The target is protein GrpE from Gammaproteobacteria.

Target sequence: MSKDAQQEPQESVDGEENVENILTDEDIADLKEQLSDAQSKVAEYWDQIIRANAEMENIKRRATRDVESARKYSVESFANDILPALDSLEQGAQAITEDTAASAMKEGMELTISMLIKALEKQGMVQIDPKGEKFDPEYHEAMTMIASEEIPGDHVIDVFQKGYQLNGRVIRPARVVVSNGNQEMPSIDTKA

Starting minibinder sequence: MKKDYKKIEKFLKKAIKALRKARKFLLENGGDNEELLKALEKLEKFAKKIFKKFKEKEKKEEKK

Predicted starting complex, target first:
Amino acid sequence: MSKDAQQEPQESVDGEENVENILTDEDIADLKEQLSDAQSKVAEYWDQIIRANAEMENIKRRATRDVESARKYSVESFANDILPALDSLEQGAQAITEDTAASAMKEGMELTISMLIKALEKQGMVQIDPKGEKFDPEYHEAMTMIASEEIPGDHVIDVFQKGYQLNGRVIRPARVVVSNGNQEMPSIDTKA
Amino acid sequence: MKKDYKKIEKFLKKAIKALRKARKFLLENGGDNEELLKALEKLEKFAKKIFKKFKEKEKKEEKK
Repeated sequence: MSKDAQQEPQESVDGEENVENILTDEDIADLKEQLSDAQSKVAEYWDQIIRANAEMENIKRRATRDVESARKYSVESFANDILPALDSLEQGAQAITEDTAASAMKEGMELTISMLIKALEKQGMVQIDPKGEKFDPEYHEAMTMIASEEIPGDHVIDVFQKGYQLNGRVIRPARVVVSNGNQEMPSIDTKA
Repeated sequence: MKKDYKKIEKFLKKAIKALRKARKFLLENGGDNEELLKALEKLEKFAKKIFKKFKEKEKKEEKK
């Protein structure tokens, strides 16, 4: 459509007229170009947003991985430092004899060790103390087997050295004495 | 019984040293470890108290 000549008196300057401006073909072309430019910018910004989000996810994933790795290393180093303390405290408690004053000190020491064990559990470190439980070679190491009337075969009679796991990984198995039951057949060949 | 005093003192001395090392490590590396630090400090104090008591008992037996 050609330009509408109705708009040439638009500059007649009359404040009483509510004259609608009629768009010319040139005005429409300008608006189409502006719309096309705006659409191109929207697409460009959208591509930037998608790319920025992808990069942010990569940074976030790497940061999470780095934090987890640093945390695991720090806790594992601490666990290795605390194991000798736990062993020494346990051996000290076991060495205390049964007079009344020594018994009270032993009980207090054992209670305090339990507090430390509970605090370590919050850090992902779990004690393996399987006395009376079924022997499990994933978590226990049998030092010897002895006959017992009280403890069933293939069960732990006593724990020589407690084990520990950290975040589901065994860092040291429990070293145990396993029952072979109440038997009188030491000469019987039990090979599979 | 008298052998047990020196044995207990040896274990307690090792435990005290290890507890100090572990507490120092936690303080240097930070994190949310307030409960663990309190437990370590309490256990160290208790171990020192017991160590001192058994050392006093050992000295009394040596004077005899």

All structures and effects on binding described here come from computational prediction, not from laboratory measurement.

Trial 1 makes two mutations, K14Y in the binder's first helix and L36A in its second. The starting design cannot be placed reliably on the target, so neither Lys14 nor Leu36 has known contacts. In this binder, the pair is predicted to reduce binding. The variant's placement is just as uncertain, leaving no contacts to explain the result, and the starting design remains the current lead.

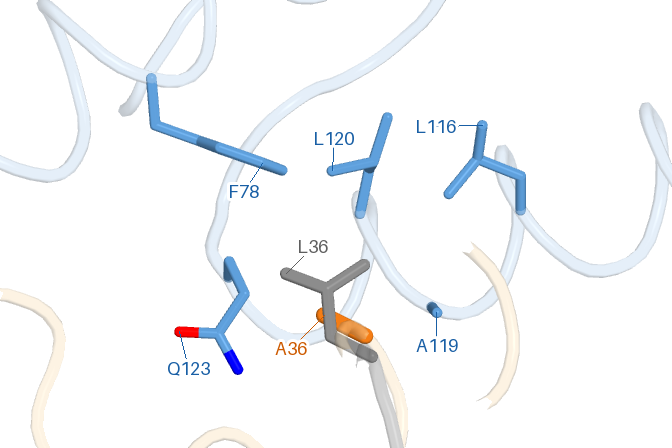
L36A near the target's Phe78, Leu116, Ala119 and Leu120, with the old side chain in gray, the new one in orange and target residues in blue. Each close-up shows one of several predicted models, with close polar atoms joined by dashes; the text counts only contacts that most of the models share.

Trial 2 introduces A39L in the second helix, where the binder's Ala39 likewise has no defined contacts. With A39L, the variant likely ranks far above the current lead as a binder, and it takes over that role. The model now settles on a binding pose, with Leu39 against the target's Met115 and Leu116. The larger side chain probably reaches a hydrophobic patch that alanine is too short to cover.

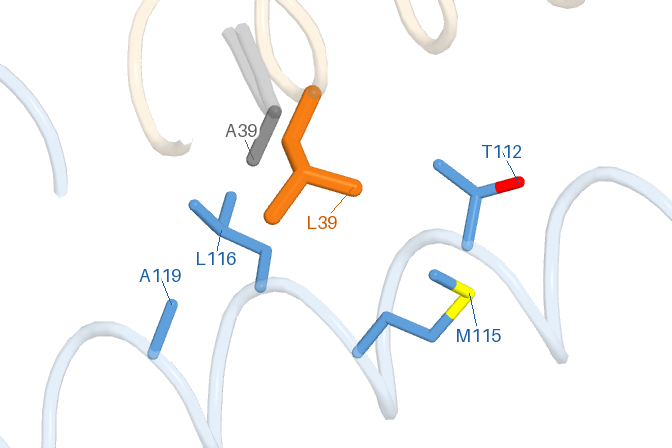
A39L with the target's Thr112, Met115, Leu116 and Ala119.

Trial 3 tests L43E, one helical turn further along, where the binder's Leu43 nestles among the target's Leu89, Thr112, Ile113 and Leu116. Given L43E, the variant is expected to fall far short of the current lead in binding the target. It no longer docks in a dependable way. Burying a carboxylate among these mostly nonpolar side chains would strip it of water without offering a countercharge.

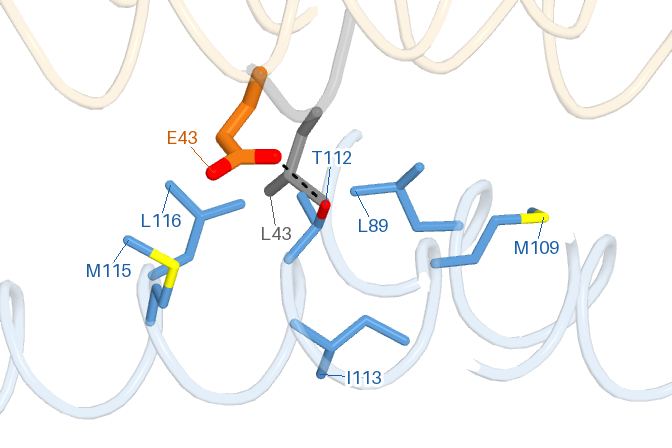
L43E with the target's Leu89, Thr112, Ile113 and Leu116.

Trial 4 combines L36E and K42L. In the current lead, Leu36 rests on the target's Ala119 and Leu120, and Lys42 lies against its Thr112. The model suggests that this variant binds much less strongly than the current lead, and it yields no trustworthy pose. A charge beside the target's nonpolar residues is a plausible cause, but the effect of replacing Lys42 cannot be separated from it.

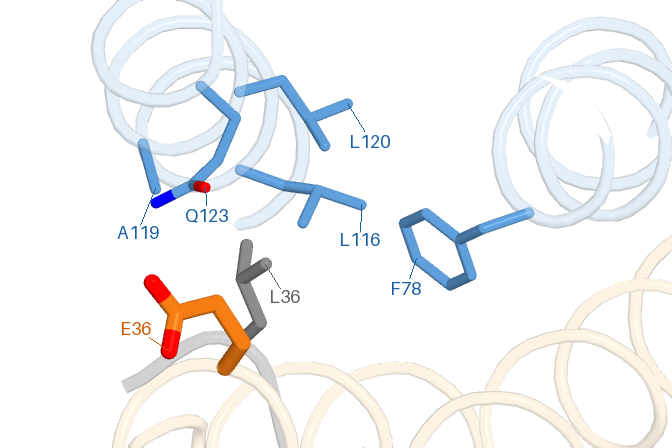
L36E, with the variant overlaid on the earlier design's pose, near the target's Phe78, Ala119 and Leu120.

Trial 5 swaps two side chains for their isomers with I8L and L36I. The binder's Ile8, in the first helix, touches the target's Ala95 and Ile96, while Leu36 touches Ala119 and Leu120. The predicted result for the pair is a setback. Leu8 now meets the target's Gly92 and Ala95, and Ile36 keeps only Ala119. The binder's Leu12 and Ala22 also lose touch with the target's Met109 and Asp81, respectively. The first helix may have shifted, though either mutation could be responsible.

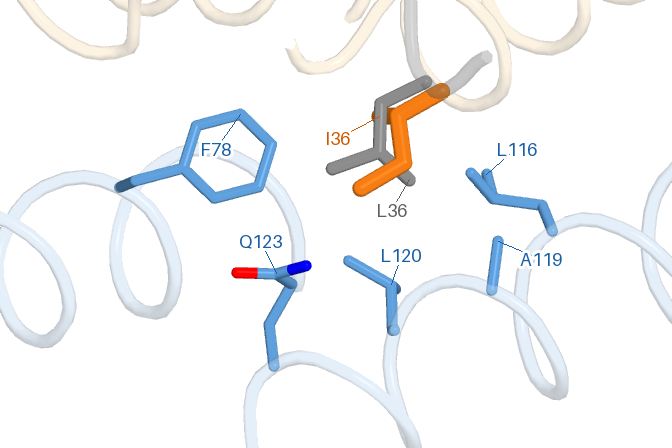
L36I with the target's Phe78, Leu116, Ala119 and Leu120.

Trial 6 applies L36A by itself, trimming the leucine that covers the target's Ala119 and Leu120. Swapped into the current lead, L36A is predicted to impair binding severely. The variant has no well-defined position on the target. A lone methyl group probably leaves too much empty space, which suggests that this site needs some hydrophobic bulk.

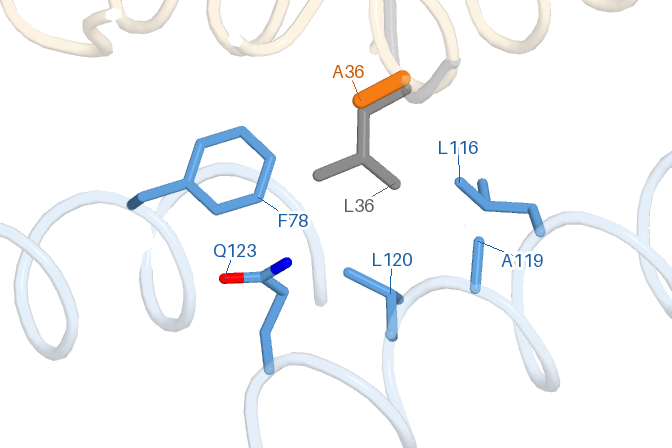
L36A, with the variant overlaid on the earlier design's pose, near the target's Leu116, Ala119 and Leu120.

Trial 7 brings E35W and K53V to opposite ends of the second helix. The binder's Glu35 touches the target's Ala119 and forms a salt bridge with its Lys122, while Lys53 lies along the target's Ala101 and Met105. In this binder, the two mutations sharply reduce predicted binding, and no reliable pose remains. Tryptophan cannot keep the salt bridge, and valine has less reach than lysine and suits helices less well. Either or both could matter.

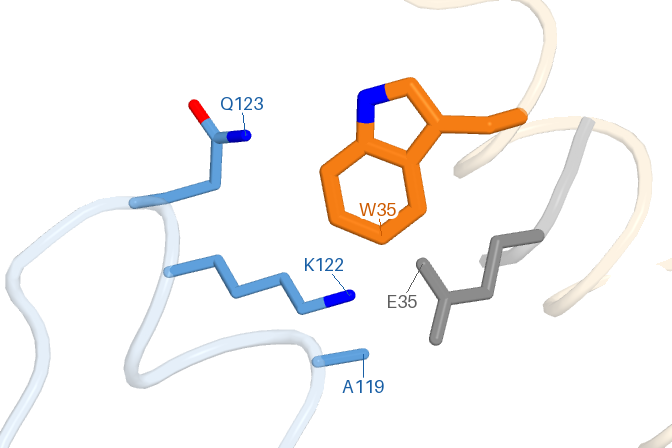
E35W with the target's Ala119, Lys122 and Gln123.

Trial 8 pairs L43E with F46Y. The binder's Leu43 sits among the target's Leu89, Thr112, Ile113 and Leu116, and Phe46 lies over its Gly108 and Met109. With both mutations, the variant likely ranks far below the current lead as a binder. Its placement is again unresolved. Since L43E has a similar effect alone, the buried charge is probably explanation enough, and little can be learned about the tyrosine.

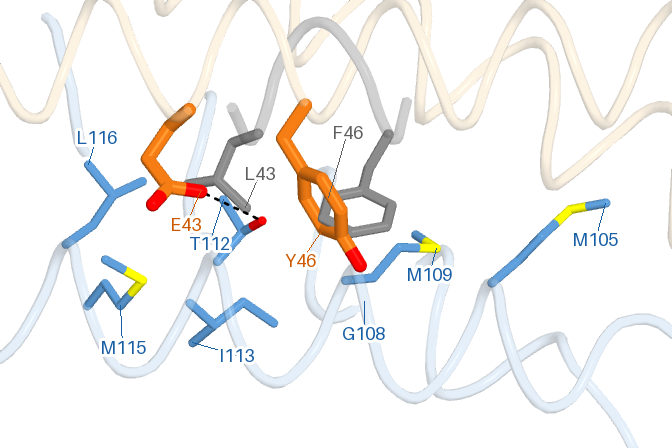
L43E and F46Y with the target's Gly108, Met109, Thr112, Ile113 and Leu116.

Trial 9 makes F46Y together with K53W. The binder's Phe46 covers the target's Gly108 and Met109, and Lys53 contacts its Ala101 and Met105. Given these mutations, the variant is expected to surpass the current lead in binding, and both are carried forward. Tyr46 keeps the same partners, while Trp53 spreads over the target's Asp99, Ala101, Ala102 and Met105. The binder's Lys49 also reaches that methionine. The broad indole ring may cover this alanine-rich surface better than lysine does, but neither mutation is tested alone, so the gain belongs to the pair.

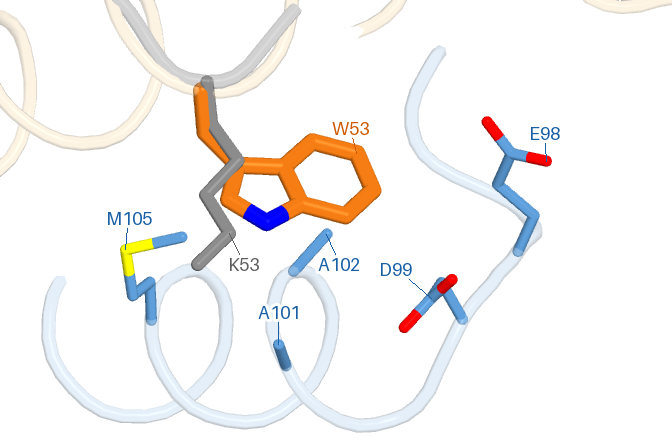
K53W with the target's Asp99, Ala101, Ala102 and Met105.

Trial 10 changes the first helix with I8L and A15M. The binder's Ile8 contacts the target's Ala95 and Ile96, and Ala15 fits against its Ser88 and Leu89. This variant appears, in the model, to bind much less strongly than the current lead. No convincing pose emerges. Methionine may be too large for a spot where the helices approach closely, although I8L is also present in the setback of trial 5 and could contribute.

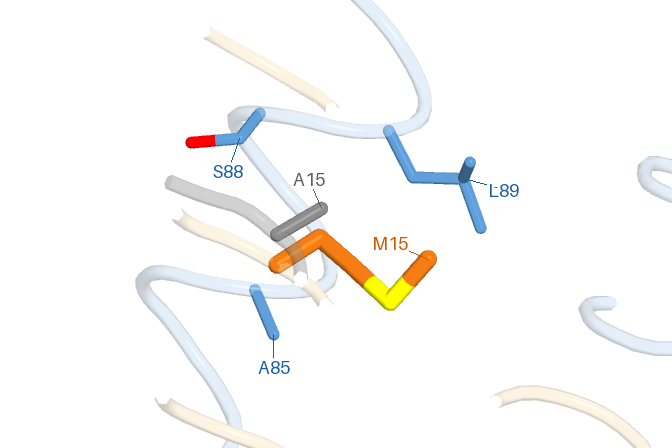
A15M with the target's Ala85, Ser88 and Leu89.

Trial 11 tries L36Y, putting an aromatic ring in place of the leucine on the target's Ala119 and Leu120. In summary, L36Y is a predicted setback. Tyr36 keeps both partners, adds the target's Phe78 and Leu116, and hydrogen bonds to the backbone of Ala119. However, the binder's Glu35 no longer packs against Ala119, and its Leu40 and Leu43 both come away from the target's Leu116. The ring seems to make its own contacts at the expense of its neighbors, perhaps by propping the helix away.

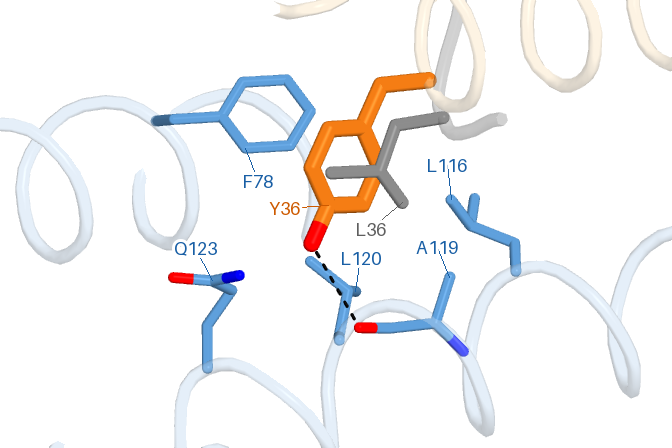
L36Y with the target's Phe78, Leu116, Ala119 and Leu120.

Trial 12 introduces F11H and L19R in the first helix. The binder's Phe11 lies on the target's Gln91 and Gly92, and Leu19 on its Ala85 and Leu89. Placed in the current lead, these mutations are expected to impair binding greatly. The model cannot settle on a complex. Arginine would bring a charge onto a nonpolar patch, and histidine is smaller and more polar than phenylalanine, so both may play a part.

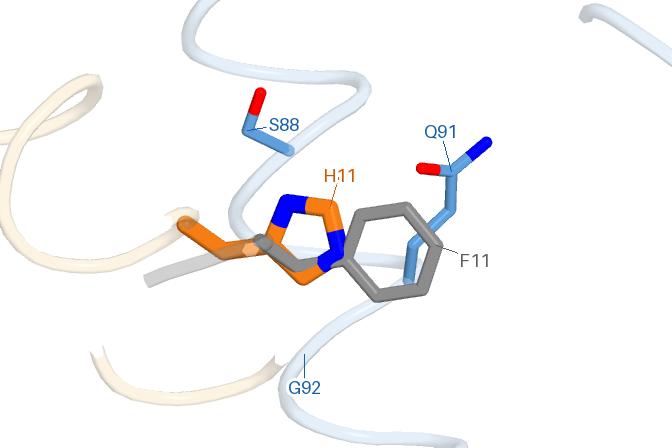
F11H with the target's Ser88, Gln91 and Gly92.

Trial 13 tests L40F in the second helix, where the binder's Leu40 meets the target's Phe78, Ile82 and Leu116. In this binder, L40F reduces predicted binding. Phe40 retains those partners, and the binder's Phe54 picks up the target's Ala95. Meanwhile, Ile8 loses the target's Ile96, and Phe11 loses its Gln91 and Gly92. The extra bulk may tilt the binder enough to loosen the start of the first helix.

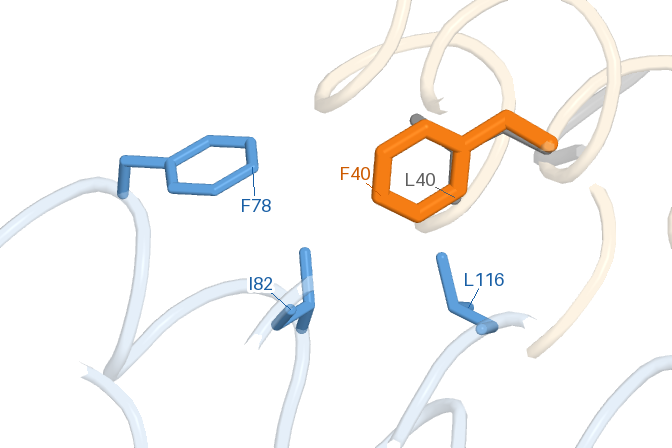
L40F with the target's Phe78, Ile82 and Leu116.

Trial 14 makes K21R in the first helix, where the binder's Lys21 forms a salt bridge with the target's Asp81. With K21R, the variant likely ranks alongside the current lead as a binder, and the mutation is not kept. Arg21 preserves the bridge and also packs against the aspartate, while the binder's Lys49 slips off the target's Met105. Either positive side chain seems able to serve here.

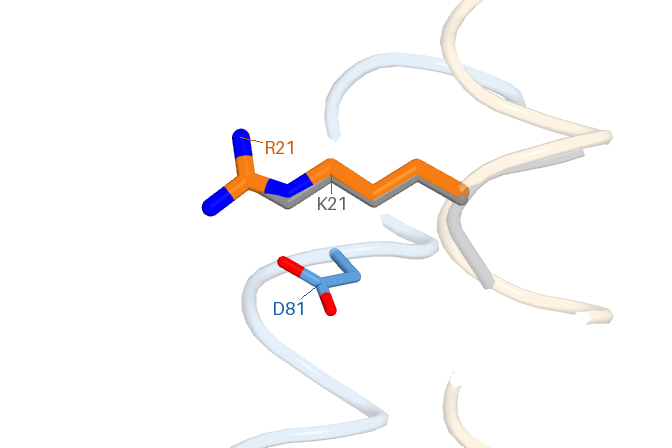
K21R with the target's Asp81.

Trial 15 applies L36I alone to the leucine that contacts the target's Ala119 and Leu120. Given L36I, the variant is expected to bind better than the current lead, which it replaces. Ile36 only grazes the target's Phe78, Leu116, Ala119, Leu120 and Gln123, so the contacts do not readily explain the gain. Isoleucine may supply hydrophobic bulk without crowding its neighbors. The result points to I8L as the problem in trial 5, although that variant also lacks Tyr46 and Trp53.

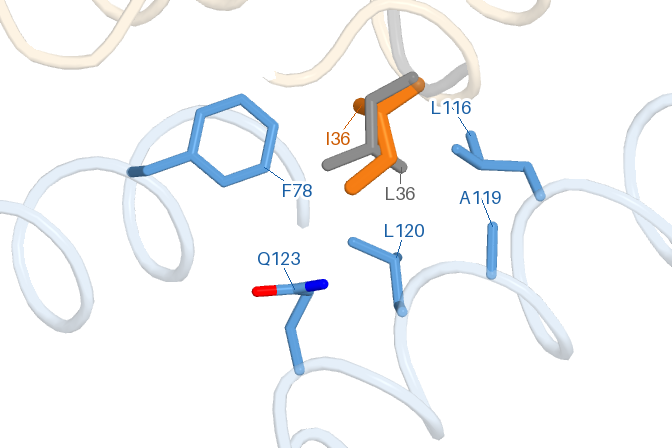
L36I with the target's Phe78, Leu116, Ala119, Leu120 and Gln123.

Trial 16 adds a hydroxyl with F11Y, on the binder ring that covers the target's Gln91 and Gly92. The F11Y variant is predicted to bind about as strongly as the current lead, so phenylalanine stays. Tyr11 touches the same residues. The ring probably does the work, lying over the space that glycine leaves open, while the hydroxyl adds little.

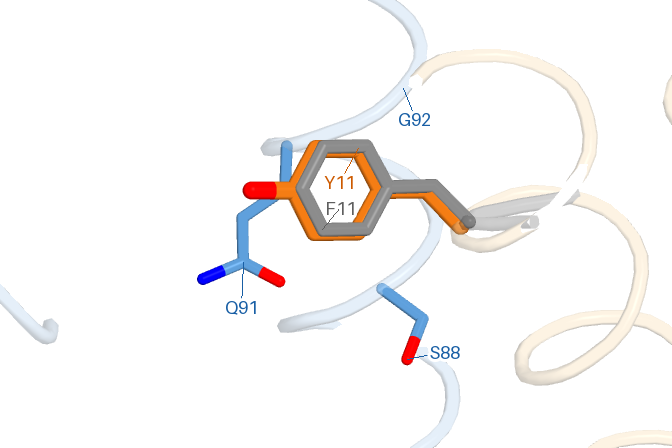
F11Y with the target's Ser88, Gln91 and Gly92.

Trial 17 tries K14R in the first helix, where the binder's Lys14 only brushes the target's Ser88. The computed outcome for K14R is a neutral change, and it is not adopted. Arg14 makes the same faint contact. Exchanging one long, positive side chain for another probably matters little at the rim of the interface.

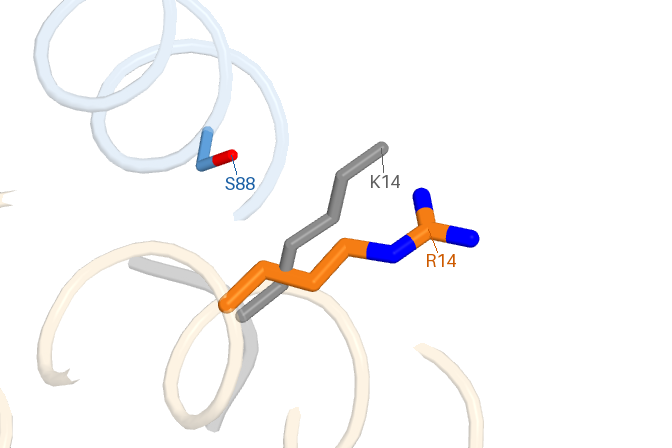
K14R with the target's Ser88.

Trial 18 makes I50F in the second helix, where the binder's Ile50 rests against the target's Met105 and Met109. Introduced into the current lead, I50F is predicted to impair binding heavily. Phe50 keeps both methionines and adds the target's Ile96 and Lys106, while the binder's Ala15 and Leu40 gain the target's Ala85 and Ile82, respectively. Yet the binder's Ile8, Phe11 and Leu12 lose the target's Ile96, Gly92 and Met109, in that order. The ring likely intrudes on space that the first helix needs.

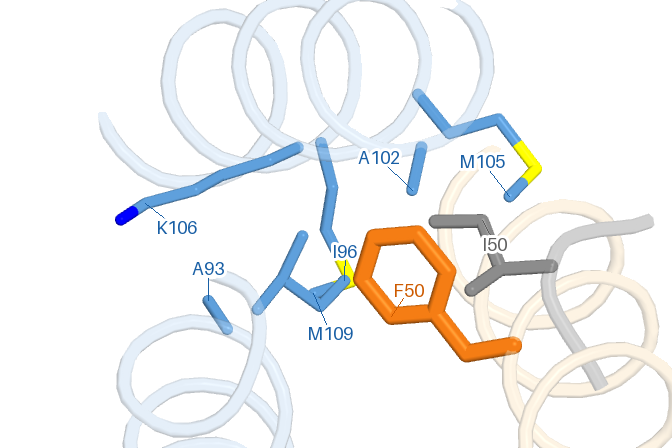
I50F with the target's Ile96, Met105, Lys106 and Met109.

The best design overall is the one from trial 15, carrying L36I, A39L, F46Y and K53W. It has a confidently modelled interface and is predicted to bind far better than the starting design.

Final sequence: MKKDYKKIEKFLKKAIKALRKARKFLLENGGDNEEILKLLEKLEKYAKKIFKWFKEKEKKEEKK

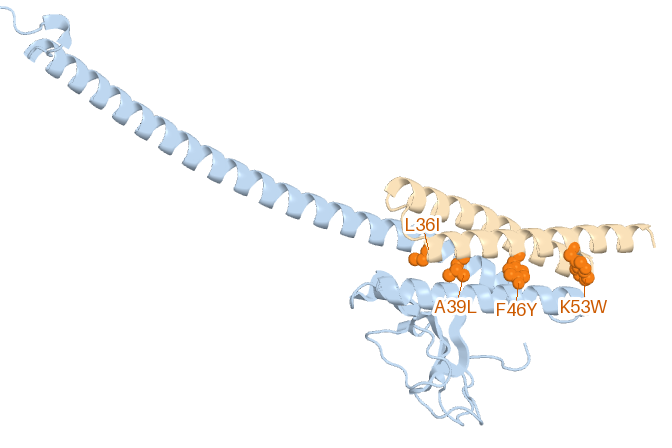
The final complex, with the target in pale blue, the binder in pale orange and the side chains that differ from the start as orange spheres.

The predictions favor a binder that lays two helices along GrpE's largely hydrophobic helical surface. On the second helix, they favor leucines at binder positions 39, 40 and 43, gathered around the target's Leu116, with a medium-sized aliphatic residue at 36, preferably isoleucine. Further along, Ile50 suits the target's Met105 and Met109, flanked by Tyr46 and Trp53, which are favored as a pair. The binder's Phe54 extends this patch to the target's Ile96 and Ala102.

On the first helix, the modelled interface uses Ile8 and Leu12 against the target's Ile96 and Met109, and either phenylalanine or tyrosine at 11 over its Gly92. The binder's Ala15, Ala18, Leu19 and Ala22 follow the target helix from Leu89 back to Phe78, which the binder's Phe25 and Leu26 also cover, though none of these positions is varied alone. Charges sit at the edges, with lysine or arginine at 21 facing the target's Asp81, and Glu35 facing its Lys122.

The predictions disfavor a buried acid at binder position 43, a side chain as small as alanine at 36 or 39, and the aromatic rings tried at 36, 40 and 50. At those sites, a larger residue appears to cost more in packing elsewhere than it gains locally.